# Editing a nanobody against the UPF0301 protein DES40_2063

The starting design is a 119-residue nanobody that sets all three of its CDR loops against the target, the UPF0301 protein DES40_2063 from Robiginitomaculaceae. All structures and binding outcomes here are computed, not measured.

Target sequence: MTIRPPNTKTQTAYFSGRFLLATPAMGDPRFSDALIYICSHDASGAMGIIINKSKSGLHLSDLLDQIGVEGDIRVADTPVLNGGPVDIDRGFVLHSADYFKDDTSLKLSDTLTLTSTKDILQALVEEEAPKKAMLAIGYSGWGPKQLETEIADNAWLVVDVDEGIIFNADLDMKKNQALKALGVSPEALSFIGGRA

Starting nanobody: ELQLVESGGGLVQAGGSLTVSCAASGFILSIYDVGWSRQAPGKERELVAAILLINRIKYADTVKGRFTISRDNAKNTLYLQMNSLKPEDTAMYYCAKISTTFFGVSYYWGQGTQVTVSG

This is the structural model for those sequences.
Amino acid sequence: MTIRPPNTKTQTAYFSGRFLLATPAMGDPRFSDALIYICSHDASGAMGIIINKSKSGLHLSDLLDQIGVEGDIRVADTPVLNGGPVDIDRGFVLHSADYFKDDTSLKLSDTLTLTSTKDILQALVEEEAPKKAMLAIGYSGWGPKQLETEIADNAWLVVDVDEGIIFNADLDMKKNQALKALGVSPEALSFIGGRA
Amino acid sequence: ELQLVESGGGLVQAGGSLTVSCAASGFILSIYDVGWSRQAPGKERELVAAILLINRIKYADTVKGRFTISRDNAKNTLYLQMNSLKPEDTAMYYCAKISTTFFGVSYYWGQGTQVTVSG
């Protein structure tokens, strides 16, 4: 089997909007097997959300009940994500662009929006609900040049998958989708990480 | 462990400029919401500038166009450049780490640095 890492040389120096898959060279166990969507990356650092790890087995409806939001959810009752180890009480909703609030929502792409204020929680049980939503608690953060260094050290592979993978409720299958997109078996991934 | 230490305050004439700075330790400044608040005598503390996640910068209306928030990530230091200062800008200026939940926003403050604008 021939292993081929993604062609990162045709990209800019930053990875906003891209997906990263942790390799065995990623030494931090909090990111073991993590698939991360990079929300922002520039000279100041990066911010991302792990999209394939559950927060304590919670589902969206469980979290809404705990917060005290009344009503039935109007979106799929997806798992709550463990988005990463930074700011572990902070919540984020990655959602379709059909919900947007000028002061609080951040457009990540033409089809993907991030909202982190409580208005979206109420919206999830109302007619204005976005068609798709995935809630994360905590996020992943990198200081200046840190992500670039980790990629150069083969801790991450850039993965070209459809953005819709974010909304797949089967979290365990997301890693398999990423591996398929790379054309890489789990054994081959170990060889990439080990050569460093 | 977490510390925010402000400096650079002082006395300045109206129309003048001043930069205050905040050295952060115990956390990486660039991966959190951070900002500057001020408290004038007899007034409530107000957030005047913030750098929020994904590089969103916000200013209070009273300082827009005059104040600039920035950071030096190598030094883990936050700055507030204050231009065209007015006597109304006289206040204790506090650096803040901003913590947000779905239930509200809370702040971790430094000790503050006094800015006094005369004339």

Numbering runs sequentially along each chain, not by an antibody scheme. In CDR1, Ile31 and Tyr32 lie against target Val86, and Asp33 forms a salt bridge with target Arg90. In CDR2, Leu53 and Ile54 rest on the target's strands. From CDR3, Phe102 and Phe103 reach target helix residues Leu121 and Ile67, respectively.

Each round edits the running best, the nanobody with the best predicted binding so far.

## Round 1: Ile54Met

Problem: Ile54 in CDR2 rests against target Ser40 and Leu106. If the running best acquires Ile54Met, which way does predicted binding move?

Solution: Upward, and the edit is kept. Met54 retains those neighbours and adds target Cys39 and Leu108. Its longer, flexible side chain probably fits more fully against these strands.

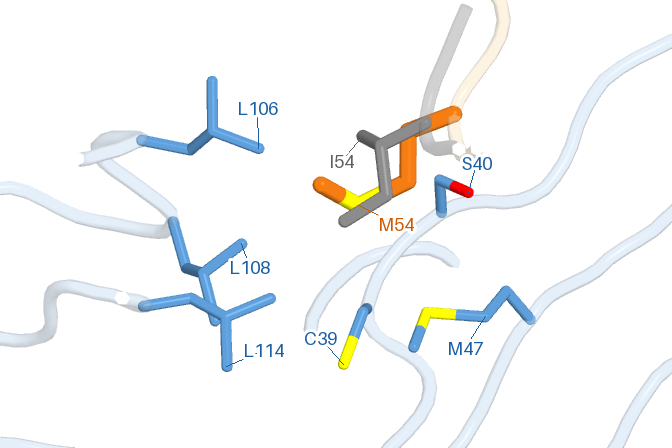
Ile54Met, with the old side chain gray, the new one orange, and target residues including Cys39, Ser40, Leu106 and Leu108 blue. Only one of the repeated predictions is pictured each time, with dashes for its possible hydrogen bonds; a bond that most other predictions lack is treated as absent in the text.

## Round 2: Ser30Phe

Problem: Ser30 in CDR1 hydrogen-bonds to the backbone of target Ser44. True or false: Ser30Phe is predicted to favor binding.

Solution: False; predicted binding falls sharply, and the edit is dropped. Phe30 lies against target Ser44, Gly45 and Ala46 but has no hydroxyl. In this setting, the ring apparently cannot repay the lost hydrogen bond.

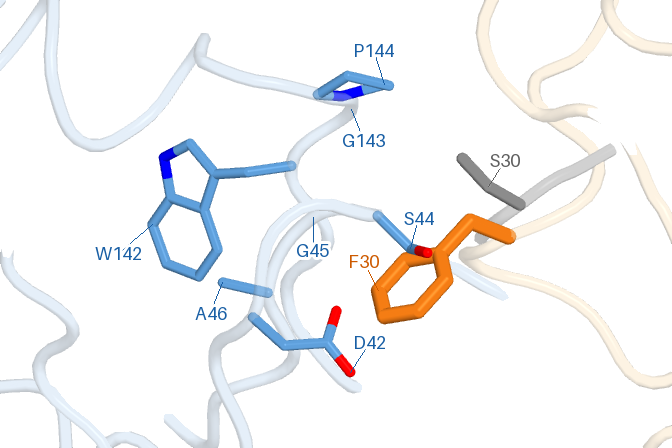
Ser30Phe beside target Ser44, Gly45 and Ala46.

## Round 3: Tyr32Leu and Phe103Trp

Problem: Tyr32 in CDR1 covers target Val86 and Asp87, while Phe103 in CDR3 meets target Ile67. Which direction does predicted affinity move with Tyr32Leu and Phe103Trp?

Solution: Downward, so neither is kept. Leu32 only grazes target Val86, Asp87 and Tyr139, while Trp103 stays on Ile67. Binder Lys97 gains a salt bridge to target Asp87, and binder Asn73 loses a hydrogen bond to target Ser44. This round cannot assign the decline to either edit.

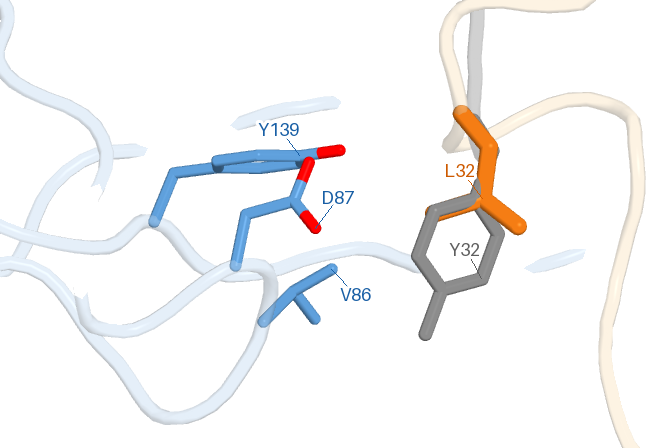
Tyr32Leu beside target Val86, Asp87 and Tyr139.

## Round 4: Met54His

Problem: Met54 touches target Cys39, Ser40, Leu106 and Leu108. Would Met54His be expected to compromise the binder's hold?

Solution: Yes, the modelled hold weakens, and Met54 stays. His54 hydrogen-bonds to target Ser40 and touches Met47 but leaves Leu108. Binder Arg56 and Ser99 also gain hydrogen bonds. Flexible nonpolar packing seems to be worth more here than added polar contacts.

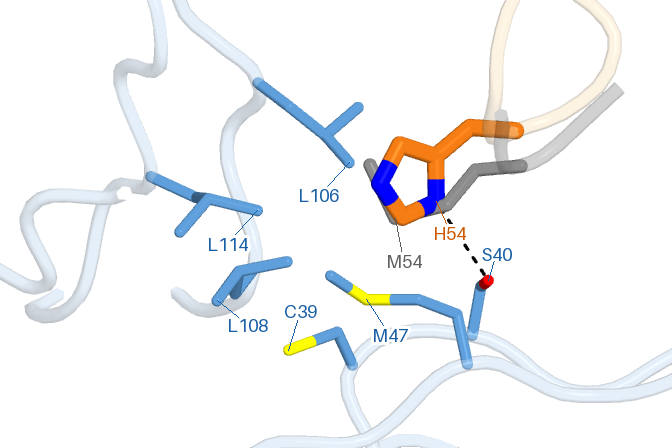
Met54His among target Cys39, Ser40, Met47, Leu106 and Leu108.

## Round 5: Ile31Gln and Arg56Val

Problem: Ile31 in CDR1 nestles against target Val86, Gly141 and Trp142, and its backbone hydrogen-bonds to target Tyr139. Arg56 in CDR2 touches target Leu106, near the like charge of target Arg90. Is Ile31Gln with Arg56Val a predicted gain in affinity?

Solution: No, computed affinity drops, and both are discarded. Gln31 keeps the backbone bond and hydrogen-bonds to the target's Gly141 backbone, but loses Val86 and Trp142. Val56 still touches target Leu106, and binder Leu53 gains target Met47. Lost nonpolar packing may outweigh the relief of charge repulsion, though neither edit is isolated.

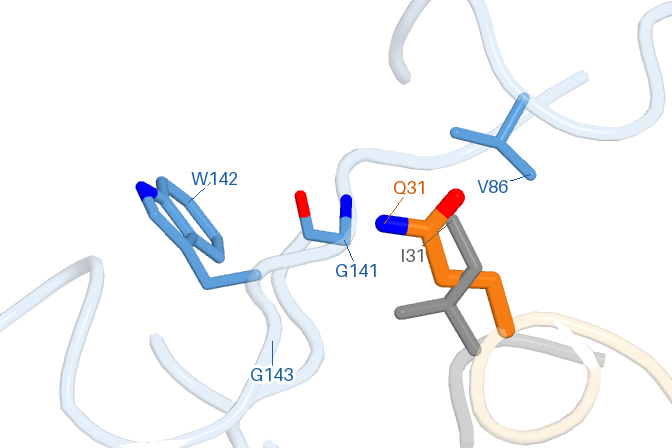
Ile31Gln beside target Val86, Gly141 and Trp142.

## Round 6: Leu53Phe

Problem: Leu53 in CDR2 sits against target Arg90, Phe92 and Tyr139. Suppose the running best acquires Leu53Phe: where does predicted binding go?

Solution: Steeply downward, so Leu53 remains. Phe53 keeps target Arg90 and Phe92, gains Leu106 and Leu114, and loses Tyr139. Binder Phe102 also picks up target Leu63 and Ile137, suggesting that the bulkier ring shifts how the nanobody sits.

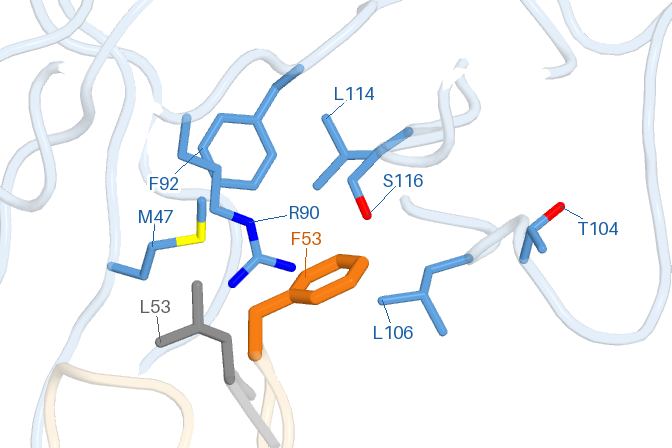
Leu53Phe among target Arg90, Phe92, Leu106 and Leu114.

## Round 7: Phe103Trp

Problem: Binder Phe103 leans on target Ile67. True or false: Phe103Trp alone is predicted to favor binding.

Solution: False; predicted binding is about the same, and Phe103 stays. Trp103 touches target Leu63 as well as Ile67, and binder Ser99 hydrogen-bonds to target Asp87. There seems to be room for a larger ring, but little reward.

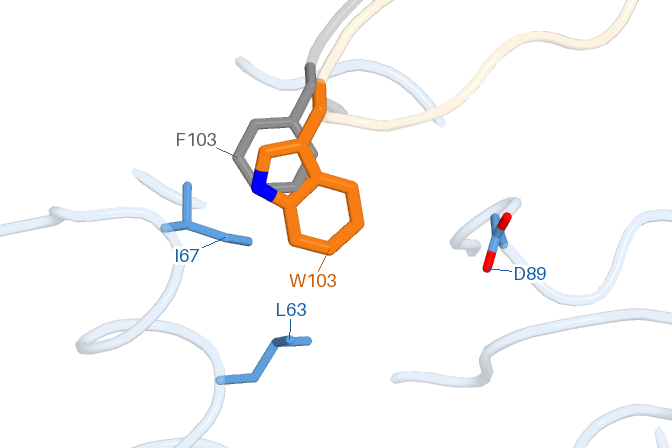
Phe103Trp near target Leu63, Ile67 and Asp89.

## Round 8: Asp33Tyr

Problem: Asp33 in CDR1 forms the salt bridge with target Arg90. Which direction does computed affinity move with Asp33Tyr?

Solution: Far downward, and the edit is rejected. The variant cannot be placed reliably on the target, so its contacts are unknown. Lost charge, added bulk or both could be responsible.

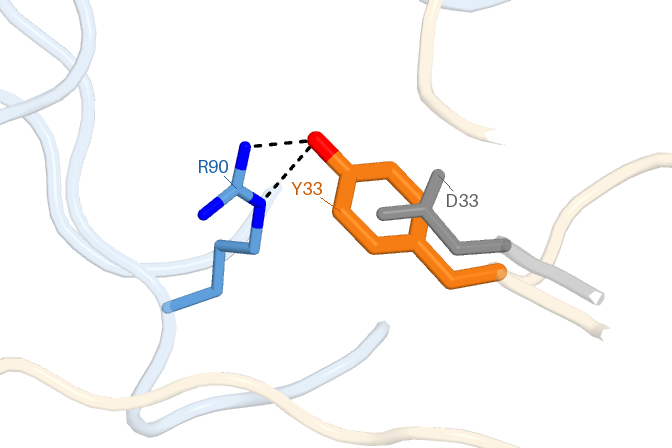
Asp33Tyr with target Arg90.

## Round 9: Ile28Asn and Ser99Asn

Problem: Ile28 in CDR1, initially against target Gly143, now has no consistent contact. Ser99 in CDR3 just brushes target Asp87. Would Ile28Asn with Ser99Asn be expected to compromise the hold?

Solution: No, the predicted hold tightens, and both are carried forward. Asn28 finds no stable partner, and Asn99 still only brushes target Asp87. Binder Ser30 and Asn73 lose their hydrogen bonds to target Ser44. The contacts do not explain this gain.

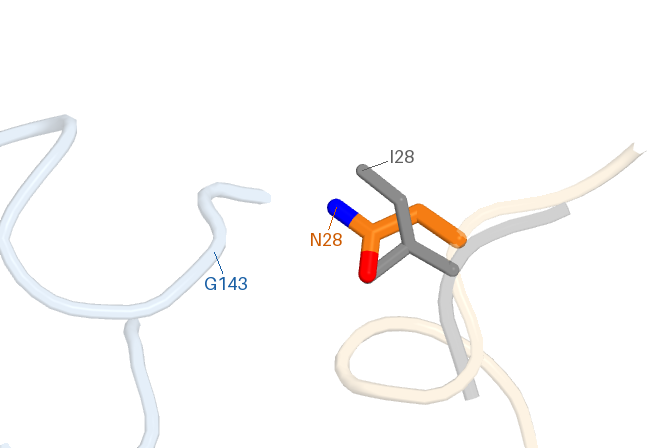
Ile28Asn with target Gly143.

## Round 10: Tyr32Leu and Lys58Arg

Problem: Tyr32 covers target Val86 and Asp87. Lys58 in CDR2, initially bonded to the backbone of target Asp103, now lacks a regular partner. Is Tyr32Leu with Lys58Arg a predicted gain in affinity?

Solution: No, computed affinity is essentially unchanged, and neither is adopted. Leu32 again skims the target, Arg58 makes no lasting contact, and binder Lys97 again pairs with target Asp87. That salt bridge may offset the lost ring, although it does not rescue round 3.

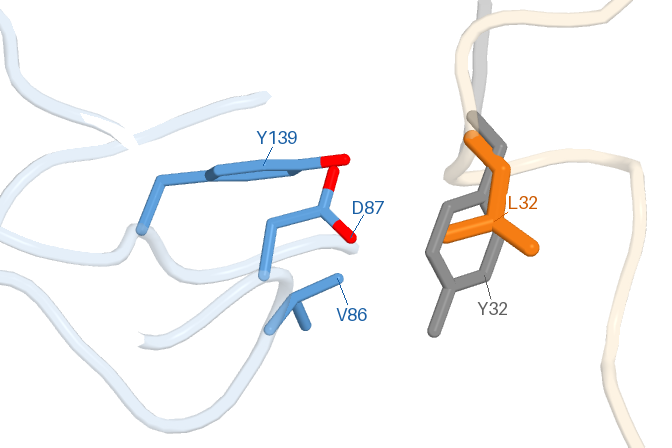
Tyr32Leu near target Val86, Asp87 and Tyr139.

## Round 11: Asp33Asn

Problem: Binder Asp33 pairs with target Arg90. If the running best acquires Asp33Asn, similar in size but neutral, which way does predicted binding move?

Solution: Sharply downward, so Asp33 stays. No dependable binding arrangement emerges. Because asparagine nearly preserves the shape, the missing negative charge is the likely cause.

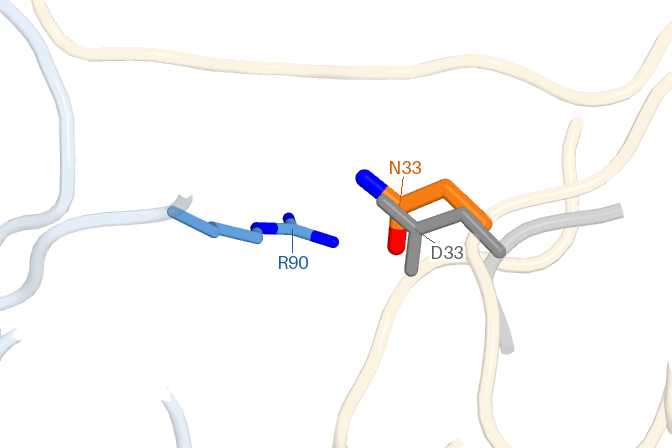
Asp33Asn with target Arg90.

## Round 12: Asp33Trp

Problem: The carboxylate of binder Asp33 faces target Arg90. True or false: Asp33Trp is predicted to favor binding.

Solution: False; it strongly disfavors modelled binding and is dropped. The nanobody's placement is again uncertain. Aromatic rings can stack against arginine, but that apparently cannot replace this salt bridge.

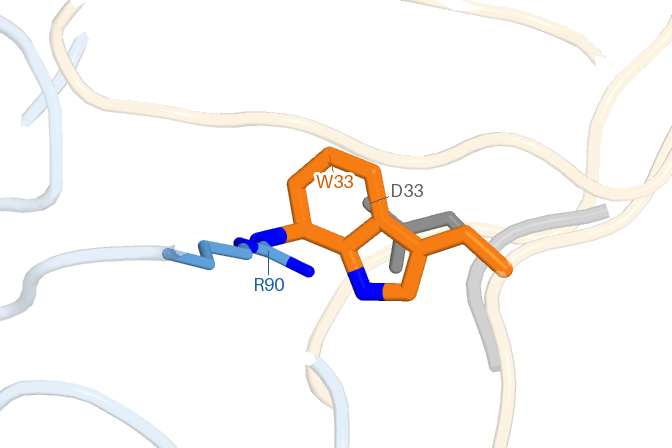
Asp33Trp with target Arg90.

## Round 13: Asp33Trp and Leu53Gln

Problem: Binder Asp33 and Leu53 both meet target Arg90, and Leu53 also touches target Phe92 and Tyr139. Which direction does predicted affinity move with Asp33Trp and Leu53Gln?

Solution: Far downward, and neither is kept. The modelled complex is too uncertain to read. Asp33Trp already does comparable harm alone, so little can be learned about Gln53 except that it offers no rescue.

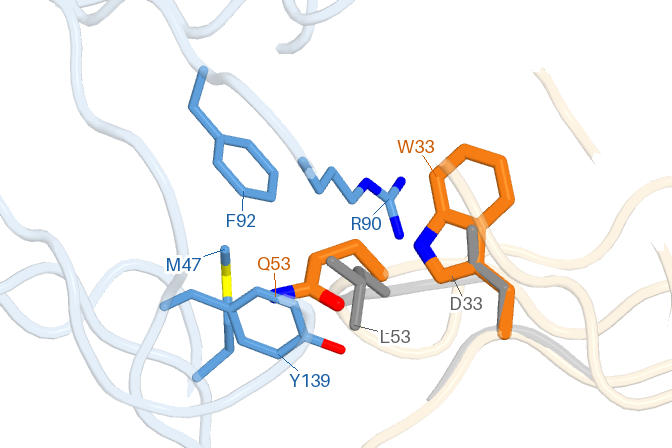
Leu53Gln and Asp33Trp laid onto the earlier design's pose, with target Met47, Arg90, Phe92 and Tyr139.

## Round 14: Arg56Tyr

Problem: Binder Arg56 lies against target Leu106. Would Arg56Tyr be expected to compromise the hold?

Solution: Yes, the predicted hold loosens, and Arg56 remains. Tyr56 touches the same target leucine, so the contacts leave the decline unexplained.

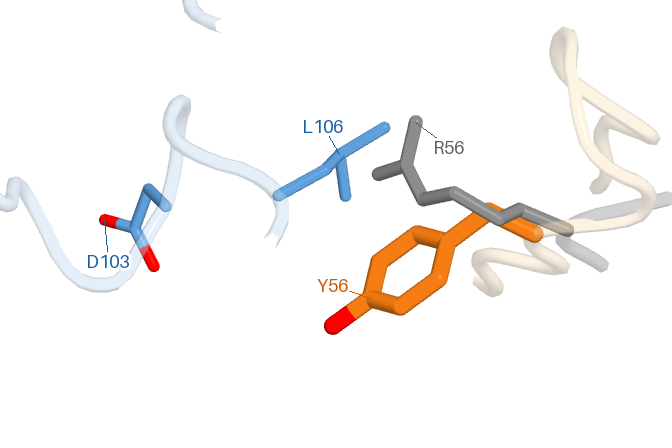
Arg56Tyr near target Asp103 and Leu106.

## Round 15: Ser30Phe

Problem: Binder Ser30 now only grazes target Ser44, Gly143 and Pro144. Is Ser30Phe a predicted gain-of-affinity edit in this running best?

Solution: Yes, computed affinity improves, and the edit is kept. Phe30 settles against target Ser44 and Pro144, and binder Asn55 gains contact with Ser44. In round 2 this edit costs a hydrogen bond, but that bond has been absent since round 9. The reversal probably reflects having less to lose, along with a different seat for the ring against proline, a good partner for aromatics.

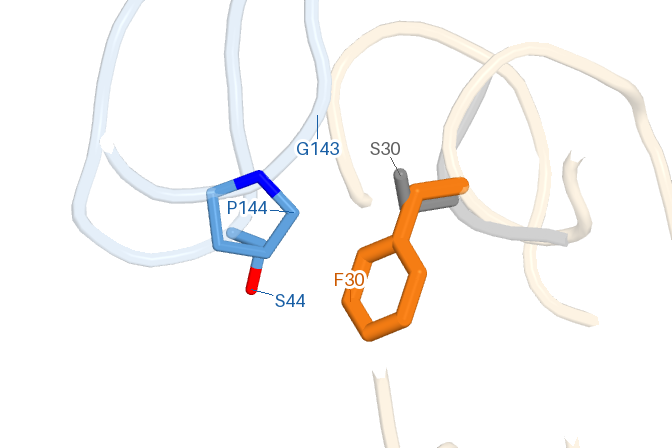
Ser30Phe beside target Ser44, Gly143 and Pro144.

## Round 16: Phe102Ile

Problem: Phe102 in CDR3 sits among target Gly91, Ser116, Thr117, Lys118, Leu121 and Leu135. If the running best acquires Phe102Ile, where does predicted binding go?

Solution: A long way down, so Phe102 stays. Ile102 abandons those neighbours for target Leu63 and a backbone-to-backbone hydrogen bond with target Asp89. Binder Phe30 and Asn55 also stop packing against target Ser44. The shorter, branched side chain probably cannot fill the ring's pocket, unsettling other loops too.

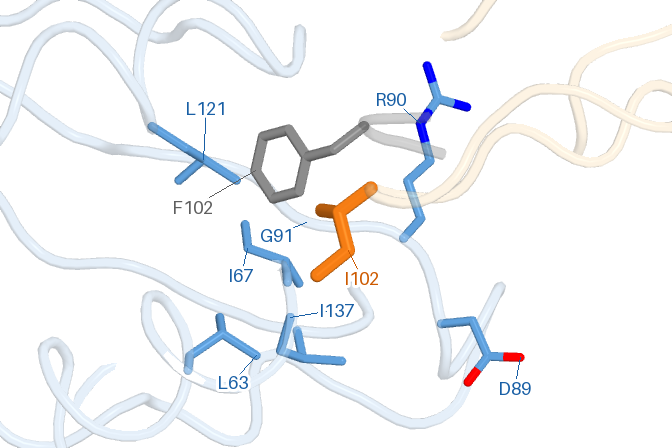
Phe102Ile among target Leu63, Asp89, Gly91 and Leu121.

## Round 17: Phe30Val and Phe103Val

Problem: Binder Phe30 touches target Ser44 and Pro144, and binder Phe103 touches target Ile67. True or false: Phe30Val with Phe103Val is predicted to favor binding.

Solution: False; predicted binding weakens, and both rings stay. Val30 keeps target Ser44 but loses Pro144, while Val103 has no consistent contact. Binder Phe102 picks up target Ile67, binder Asn99 hydrogen-bonds to target Asp89, and binder Asn55 loses its packing against Ser44. Valine's short reach may be responsible at either position or both.

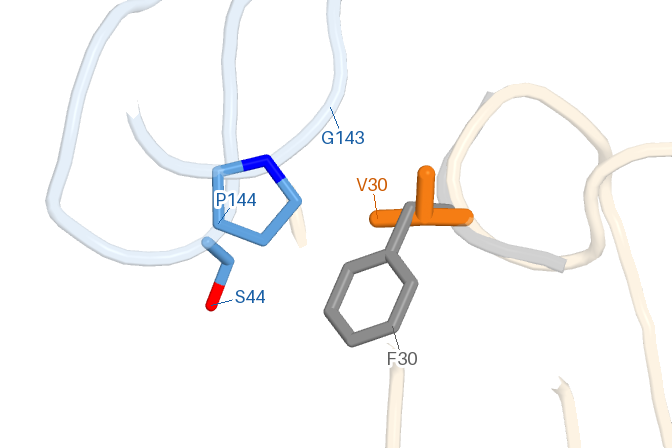
Phe30Val beside target Ser44, Gly143 and Pro144.

## The final design

The best design overall comes from round 15 and carries Ile28Asn, Ser30Phe, Ile54Met and Ser99Asn. Its predicted binding is far better than the starting design's, and its interface is modelled with confidence.

Final nanobody: ELQLVESGGGLVQAGGSLTVSCAASGFNLFIYDVGWSRQAPGKERELVAAILLMNRIKYADTVKGRFTISRDNAKNTLYLQMNSLKPEDTAMYYCAKINTTFFGVSYYWGQGTQVTVSG

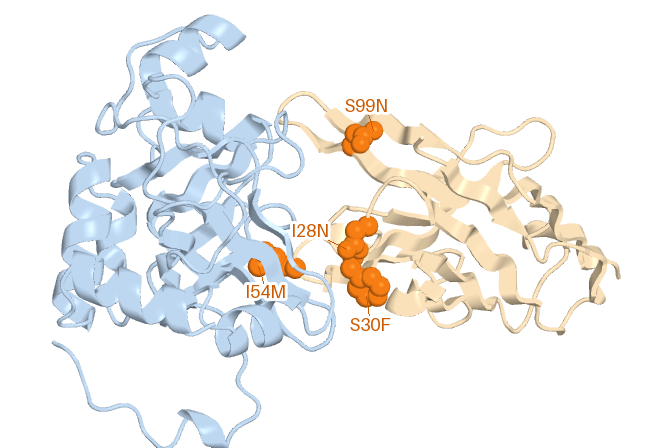
The whole final complex, with the target pale blue, the binder pale orange, and side chains that differ from the start as orange spheres.

## What this target wants from a binder

The predictions most strongly favor a negative charge at binder position 33 facing target Arg90, a leucine at 53 against that same arginine, and a phenylalanine at 102 reaching target Leu121 and Leu135. Neutralizing the first, enlarging the second to phenylalanine or shrinking the third to isoleucine brings a large predicted loss.

Around this core, they favor flexible, nonpolar methionine at binder position 54 over isoleucine or histidine, and arginine at 56 over tyrosine. Either phenylalanine or tryptophan serves at 103 against target Ile67. Support for Ile31, and for Asn28 with Asn99, comes only from paired edits, while the evidence on binder Tyr32 is mixed.

At binder position 30, the predictions favor phenylalanine against target Pro144, but only in the design carrying both new asparagines, where serine's hydrogen bond is already gone. An edit is therefore best judged by what it displaces in the current design as well as by what it adds.